# Reshaping a minibinder for an acidic DjlA surface

The surface this binder covers is a patch of acidic loops and helices on a bacterial co-chaperone DjlA N-terminal domain-containing protein. The 69-residue minibinder lays two helices across it, both rich in arginine. All structures here are computed, and every verdict on binding comes from a prediction rather than a measurement.

Target sequence: MEKLDELKKSLLADGKIDKEEVEQLRKVLYADGVIDAEEVAFLFELNDAVSGENNAPEWKEFFVEAISDNILADGEIDEEEVKILSEKIGADGQVDETEKALLLNLKAKAKNFPAALDSLLK

Starting binder: QNEPFDENAARSMFRKFILLRRRIRRLLRAEPTGENLRRLRDAIRQFMKIIRRVRRDPRLMRFFRRMLQ

Folding the sequences together gives this model.
Amino acid sequence: MEKLDELKKSLLADGKIDKEEVEQLRKVLYADGVIDAEEVAFLFELNDAVSGENNAPEWKEFFVEAISDNILADGEIDEEEVKILSEKIGADGQVDETEKALLLNLKAKAKNFPAALDSLLK
Amino acid sequence: QNEPFDENAARSMFRKFILLRRRIRRLLRAEPTGENLRRLRDAIRQFMKIIRRVRRDPRLMRFFRRMLQ
């Protein structure tokens, strides 16, 4: 957690995320090839901090890729994952473009897309 | 089953199975901090989701057995 806090400060020095910073994120978070729930939470925190800024398009792509990788371990979304996503998405009062892209990707790829998540796609 | 077998999805699931097994082994040896225990719980959760899915699907089970040779 302390290493992720330092990474967050470094990445947010200019208030947005560029392509090179996305590659740094990929290297750090995928060090052992797997994304876990702590790293998912970190990505949501980072997105809240840069939402609405002029971020590189690779930021949205990586956010969607990494979180989908965690959620779709077996291709299905279970009730615990619904709870996590419902808690994190729209935490600042609105579902932003990056979070909407995540939900659309999960809807396209999951074998069963839960109705509770569908309601966030209004 | 009438669903076509998706080999790309199976390969991706197998890769994750292997990586999660490695992460679980590492976390079992790590200091049992609150963070490490939460990470271990999540790794086990993901791993068990894959195991249950594979056990329900004979085609996926055969794929996993082949990849483990």

Each variant makes swaps in the current lead, initially the starting binder, and is compared with it.

## 1. D42S

Binder Asp42, in helix 2, rests against target Ala37 and hydrogen-bonds to its backbone. The swap is predicted to be tolerated, with little change, and the lead stays. Serine keeps the hydrogen bond, suggesting that the charge is dispensable here.

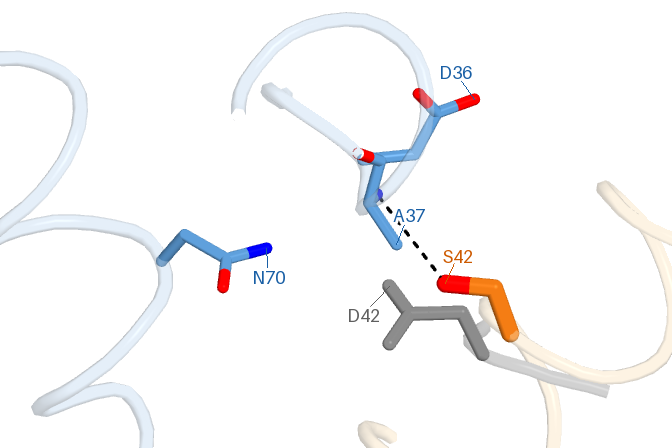
D42S near target Asp36, Ala37 and Asn70, with the old side chain gray, the new one orange and target residues blue. The close-ups each come from a single predicted structure, whose polar contacts are dashed; a bond that most other predictions lack is treated as absent in the text.

## 2. R23K and I51V

In binder helix 1, Arg23 forms salt bridges with target Asp32 and Asp36 and bonds to the Val34 backbone. Binder Ile51 makes no lasting contact.

The pair is predicted to improve binding greatly and becomes the current lead. Lys23 keeps the salt bridges, loses the backbone bond and adds packing against target Asp32, while Val51 stays off the interface. Binder Asp42 and Arg45 gain hydrogen bonds to target Asn70. The binder may seat better, though neither swap can be credited alone.

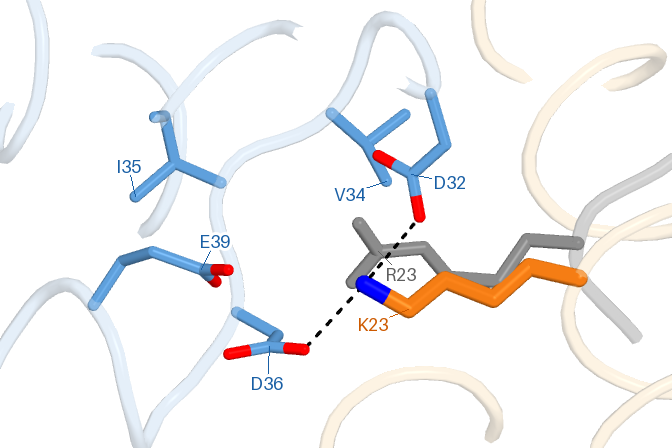
R23K beside target Asp32, Val34 and Asp36.

## 3. E35R, D42T, R45L and I50D

Along binder helix 2, Glu35 touches target Met1 and Glu38, Asp42 bonds to Ala37 and Asn70, Arg45 engages Asn70 and Glu81, and Ile50 meets Ala73.

This variant underperforms badly in silico and yields no reliable complex. Removing Arg45's charge and adding an acid near an acidic surface are both plausible causes.

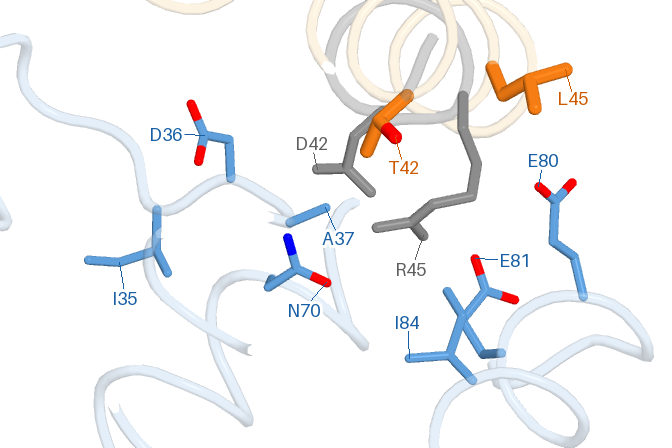
D42T and R45L overlaid on the lead's pose, near target Ala37, Asn70 and Glu81.

## 4. L20A and I50D

Binder Leu20 and Ile50 cover target Val34 and Ala73, respectively. Predicted binding falls sharply, and the binder's placement becomes uncertain. Shrinking one hydrophobic side chain and charging the other probably strips away useful nonpolar contact.

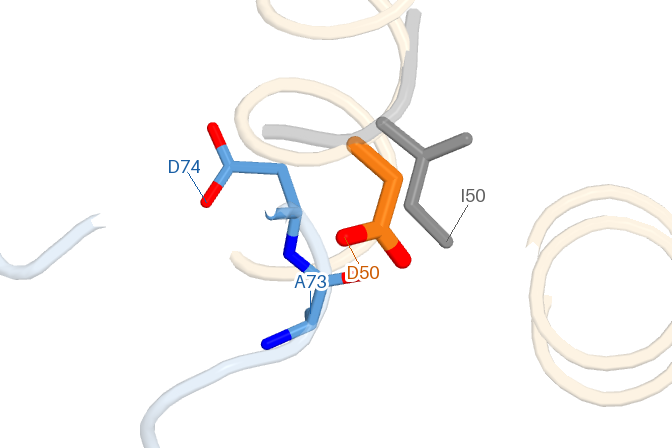
I50D overlaid on the lead's pose, beside target Ala73 and Asp74.

## 5. K16R

Binder Lys16, in helix 1, bonds to the backbone of target Asp69 and leans on Ala73. Arginine is predicted to be highly damaging. It still touches Ala73 but loses the bond, and binder Ile50 slips off Ala73. The broader guanidinium group may not fit where lysine's amine does.

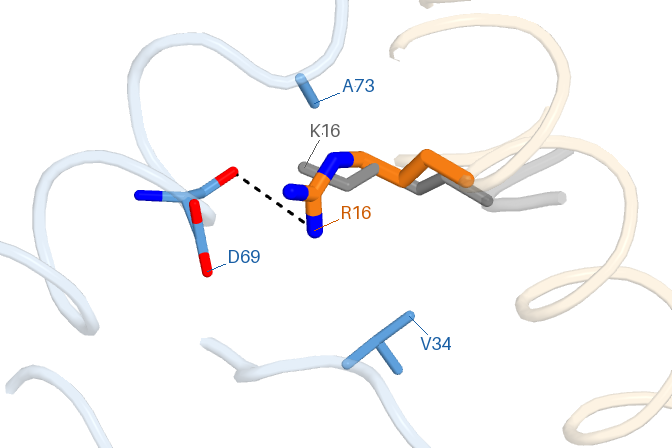
K16R near target Val34, Asp69 and Ala73.

## 6. D42L and Q46I

Binder Asp42 bonds to target Ala37 and Asn70, while Gln46, a helical turn away, bonds to the backbone of target Ile35. The variant falls far below the lead in silico. Leu42 retains only packing and Ile46 merely grazes the surface, likely leaving the target's polar groups without partners.

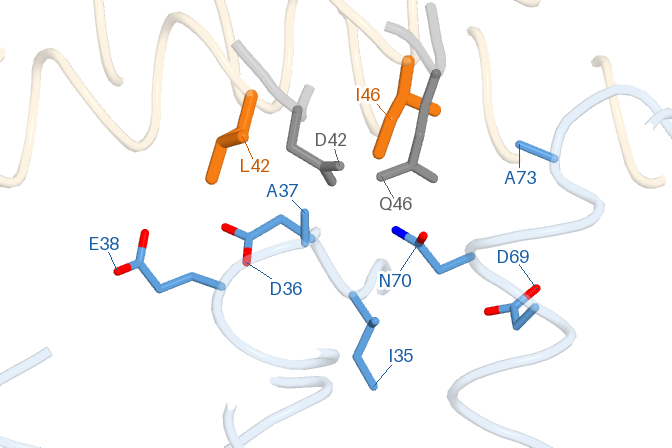
D42L and Q46I facing target Ile35, Ala37 and Asn70.

## 7. R21T

Binder Arg21, in helix 1, has no persistent contact with the target. Threonine is predicted to be advantageous, making this the current lead. It also stays clear of the target, so contacts do not explain the gain.

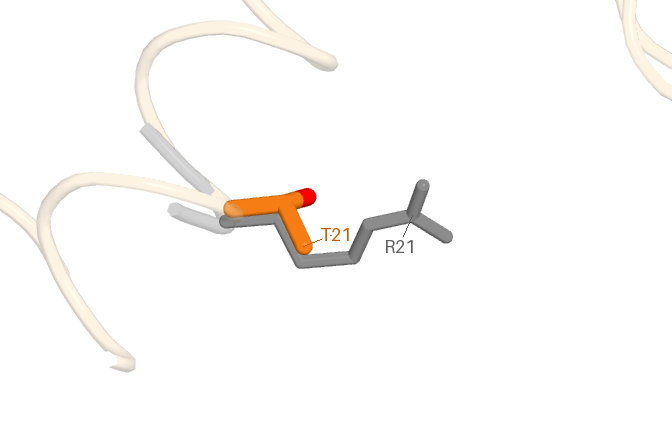
R21T, with no target residue close enough to draw.

## 8. R45P

Binder Arg45 bonds to target Asn70, pairs with Glu81 and lies against Glu80 and Ile84. Proline is predicted to impair binding severely. It holds none of these contacts and, lacking a backbone NH, may also distort helix 2.

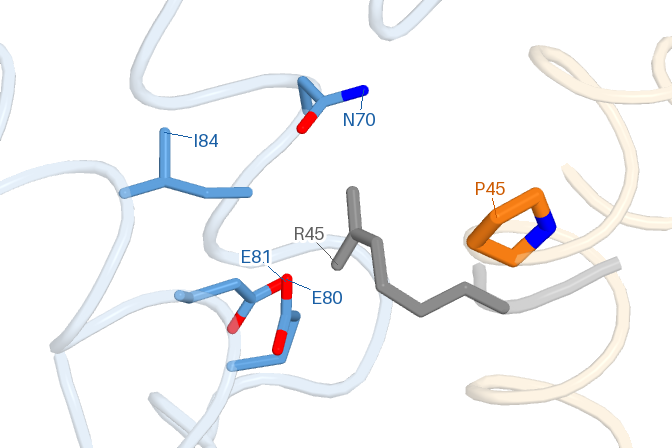
R45P opposite target Asn70, Glu80, Glu81 and Ile84.

## 9. L19I, K23R, E35R and V51L

Binder Leu19 touches target Gly33, Lys23 bridges Asp32 and Asp36, and Glu35 meets Met1 and Glu38. Binder Val51 is off the interface.

The combination underperforms by a wide margin in silico. Ile19 extends its contacts, Arg35 pairs with target Glu38 and Leu51 remains away from the target. However, Arg23 loses target Asp36, and binder Arg26 and Arg38 lose their salt bridges, which may outweigh the gains.

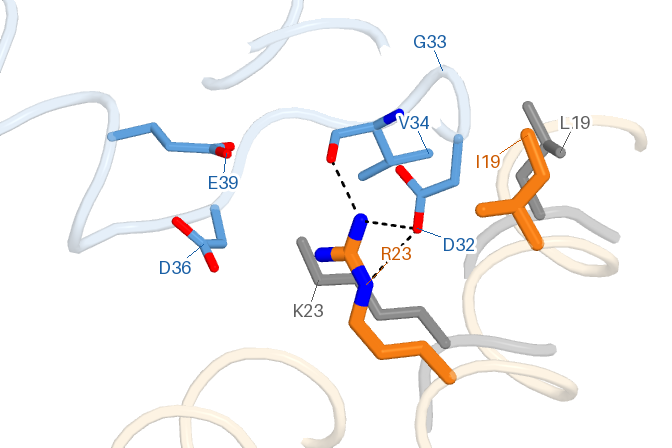
K23R and L19I along target Asp32, Gly33, Val34 and Asp36.

## 10. K16Y, L20N, R45N and R53K

Binder Lys16 bonds to target Asp69, Leu20 covers Val34, Arg45 engages Asn70 and Glu81, and Arg53 bonds to Asp74 near Lys111.

These swaps are predicted to be very damaging, and no dependable binding mode emerges. Both helices lose side chains that held the target, so the cause cannot be pinned down.

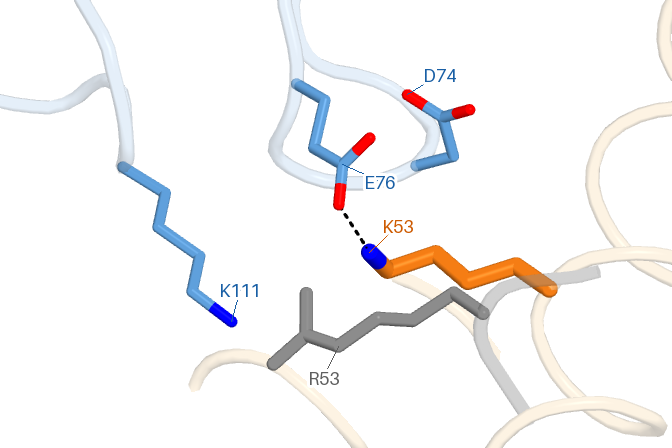
R53K overlaid on the lead's pose, near target Asp74, Glu76 and Lys111.

## 11. R39N and Q46L

Binder Arg39 forms salt bridges with target Asp36 and Glu39, and Gln46 bonds to target Ile35. A steep drop in binding is predicted. Both replacements only skim the target, suggesting that the lost charge and hydrogen bond go uncompensated.

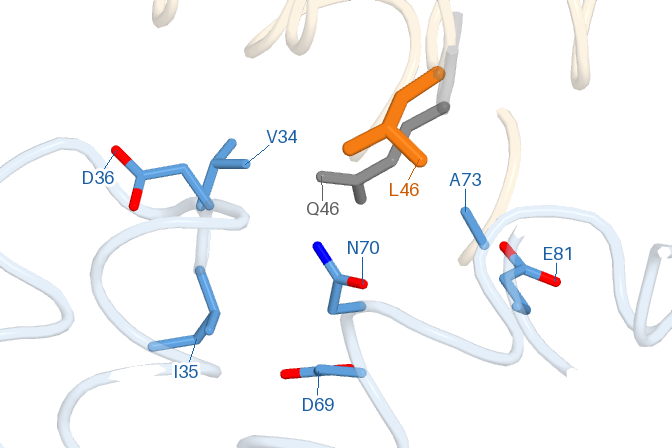
Q46L near target Ile35, Asn70 and Ala73.

## 12. Q46E

Binder Gln46 sits against target Asn70 and Ala73 while bonding to the Ile35 backbone. Glutamate strongly underperforms in silico, leaving the complex poorly defined. Although similar in shape, it lacks the amide's hydrogen-bond donor and brings negative charge among acids, either of which could explain the result.

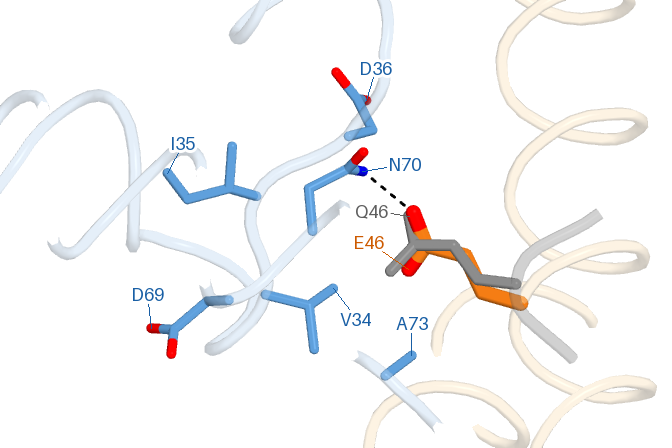
Q46E overlaid on the lead's pose, near target Ile35, Asp36 and Asn70.

## 13. K16M

Binder Lys16 again starts out bonded to target Asp69 and touching Ala73. Methionine is predicted to impair binding, though less than arginine did. It only brushes target Gly33 and Val34. Both replacements lose the backbone bond, which points to a need for lysine's amine.

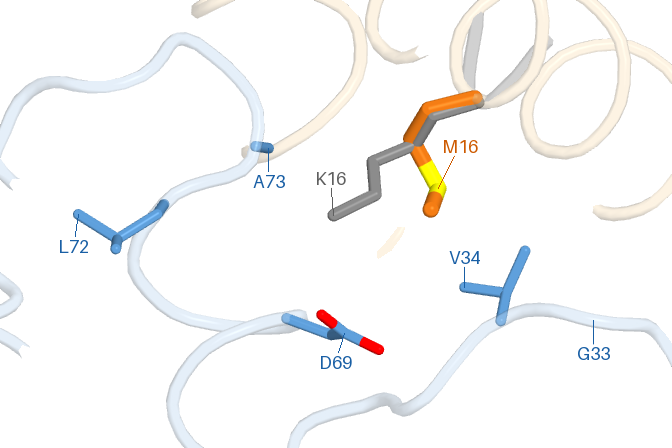
K16M near target Gly33, Val34, Asp69 and Ala73.

## 14. R26S, R39K, D42E and R45K

Binder Arg26 pairs with target Asp32, and Arg39 with Asp36 and Glu39. Binder Asp42 and Arg45 both bond to target Asn70.

In silico, the variant trails the lead heavily. Ser26 loses contact, Lys39 hardly engages, Glu42 loses its hydrogen bonds and Lys45 pairs only with target Glu80. Even where charge is conserved, reach and shape seem to matter.

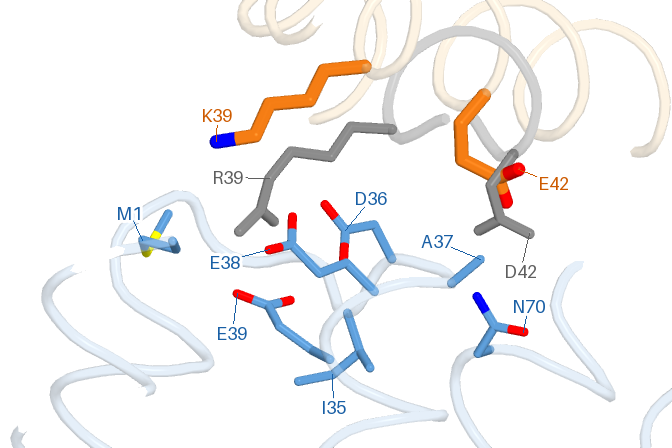
R39K and D42E near target Asp36, Ala37, Glu39 and Asn70.

## 15. K23R, E35R, R39K and R45Y

Binder Lys23 bridges target Asp32 and Asp36, Glu35 meets Met1 and Glu38, Arg39 pairs with Asp36 and Glu39, and Arg45 holds Asn70 and Glu81.

The predicted effect is severely damaging. Arg23, Arg35 and Lys39 all form salt bridges, but Tyr45 shifts to target Asp78 and Glu80. Binder Asp42 and Gln46 also release target Asn70, a possible source of the loss.

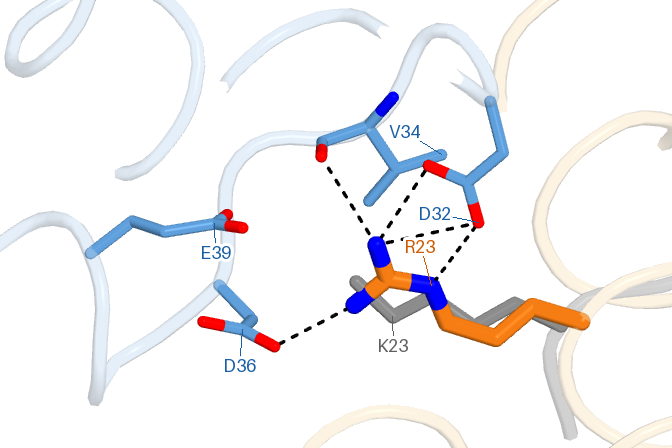
K23R beside target Asp32, Val34 and Asp36.

## 16. Q1N, R22A, L28R and E35I

Binder Gln1, in the opening loop, and Arg22 and Leu28, in helix 1, keep no hold on the target. Binder Glu35 bonds to target Met1 but lies near the like-charged Glu38.

This variant outperforms the current lead in silico and replaces it. Binder Ile35 rests against target Glu38 and gives up Met1, while the other new residues remain off the interface. Relief of repulsion may help, although no variant isolates that swap.

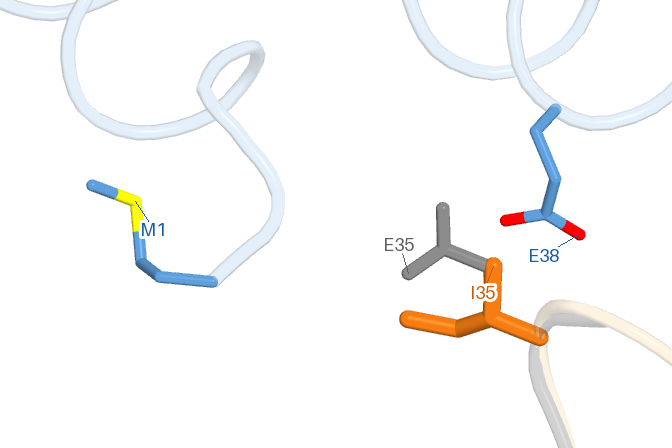
E35I near target Met1 and Glu38.

## 17. I50Y

Binder Ile50 nestles against target Ala73. Tyrosine is predicted to weaken binding greatly. It adds a bond to the Ala73 backbone and reaches target Asp74, but binder Lys16 and Leu20 lose their usual holds. The bulky ring may push helix 1 out of position.

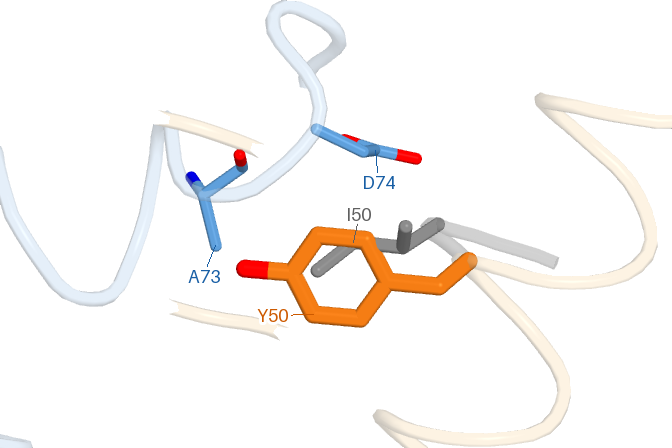
I50Y beside target Ala73 and Asp74.

## 18. K23L and Q46M

Binder Lys23 pairs with target Asp32 and Asp36, and Gln46 bonds to target Ile35. The variant underperforms drastically in silico, with no trustworthy arrangement of the chains. Nonpolar side chains can supply neither interaction, which probably explains the loss.

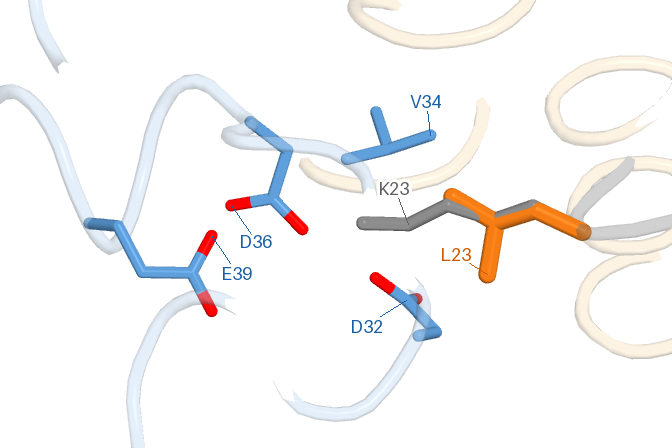
K23L overlaid on the lead's pose, near target Asp32, Val34 and Asp36.

## What this target asks of a binder

The best design is variant 16, which carries Q1N, R21T, R22A, R23K, L28R, E35I and I51V. It is predicted to bind far better than the starting binder, with a confidently modelled interface.

Final binder: NNEPFDENAARSMFRKFILLTAKIRRLRRAEPTGINLRRLRDAIRQFMKIVRRVRRDPRLMRFFRRMLQ

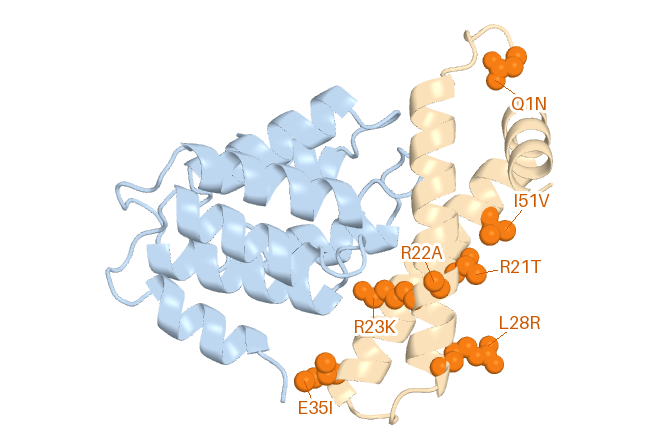
The final complex, with the target pale blue, the binder pale orange and side chains changed from the start as orange spheres.

The predictions favor positive side chains of the right shape against the target's acids. On the binder, that means Lys16 at the target's Asp69 backbone, Lys23 between Asp32 and Asp36, Arg39 at Asp36 and Glu39, and Arg45 at Asn70 and Glu81. Binder Arg26, Arg38, Lys49, Arg53 and Arg56 add salt bridges, though none is tested alone.

Between these charges, the models favor the amide of binder Gln46 at the target's Ile35 backbone and a small hydrogen-bonding residue at binder position 42. Moderate hydrophobic side chains, binder Leu20 and Ile50, cover target Val34 and Ala73. Isoleucine appears acceptable at binder position 35, beside target Glu38.

The predictions argue against acids at binder positions 46 and 50, a bulky ring at 50, proline at 45 and nonpolar replacements for the polar anchors. They also caution against treating lysine and arginine as interchangeable, or gaining one contact at the cost of its neighbors.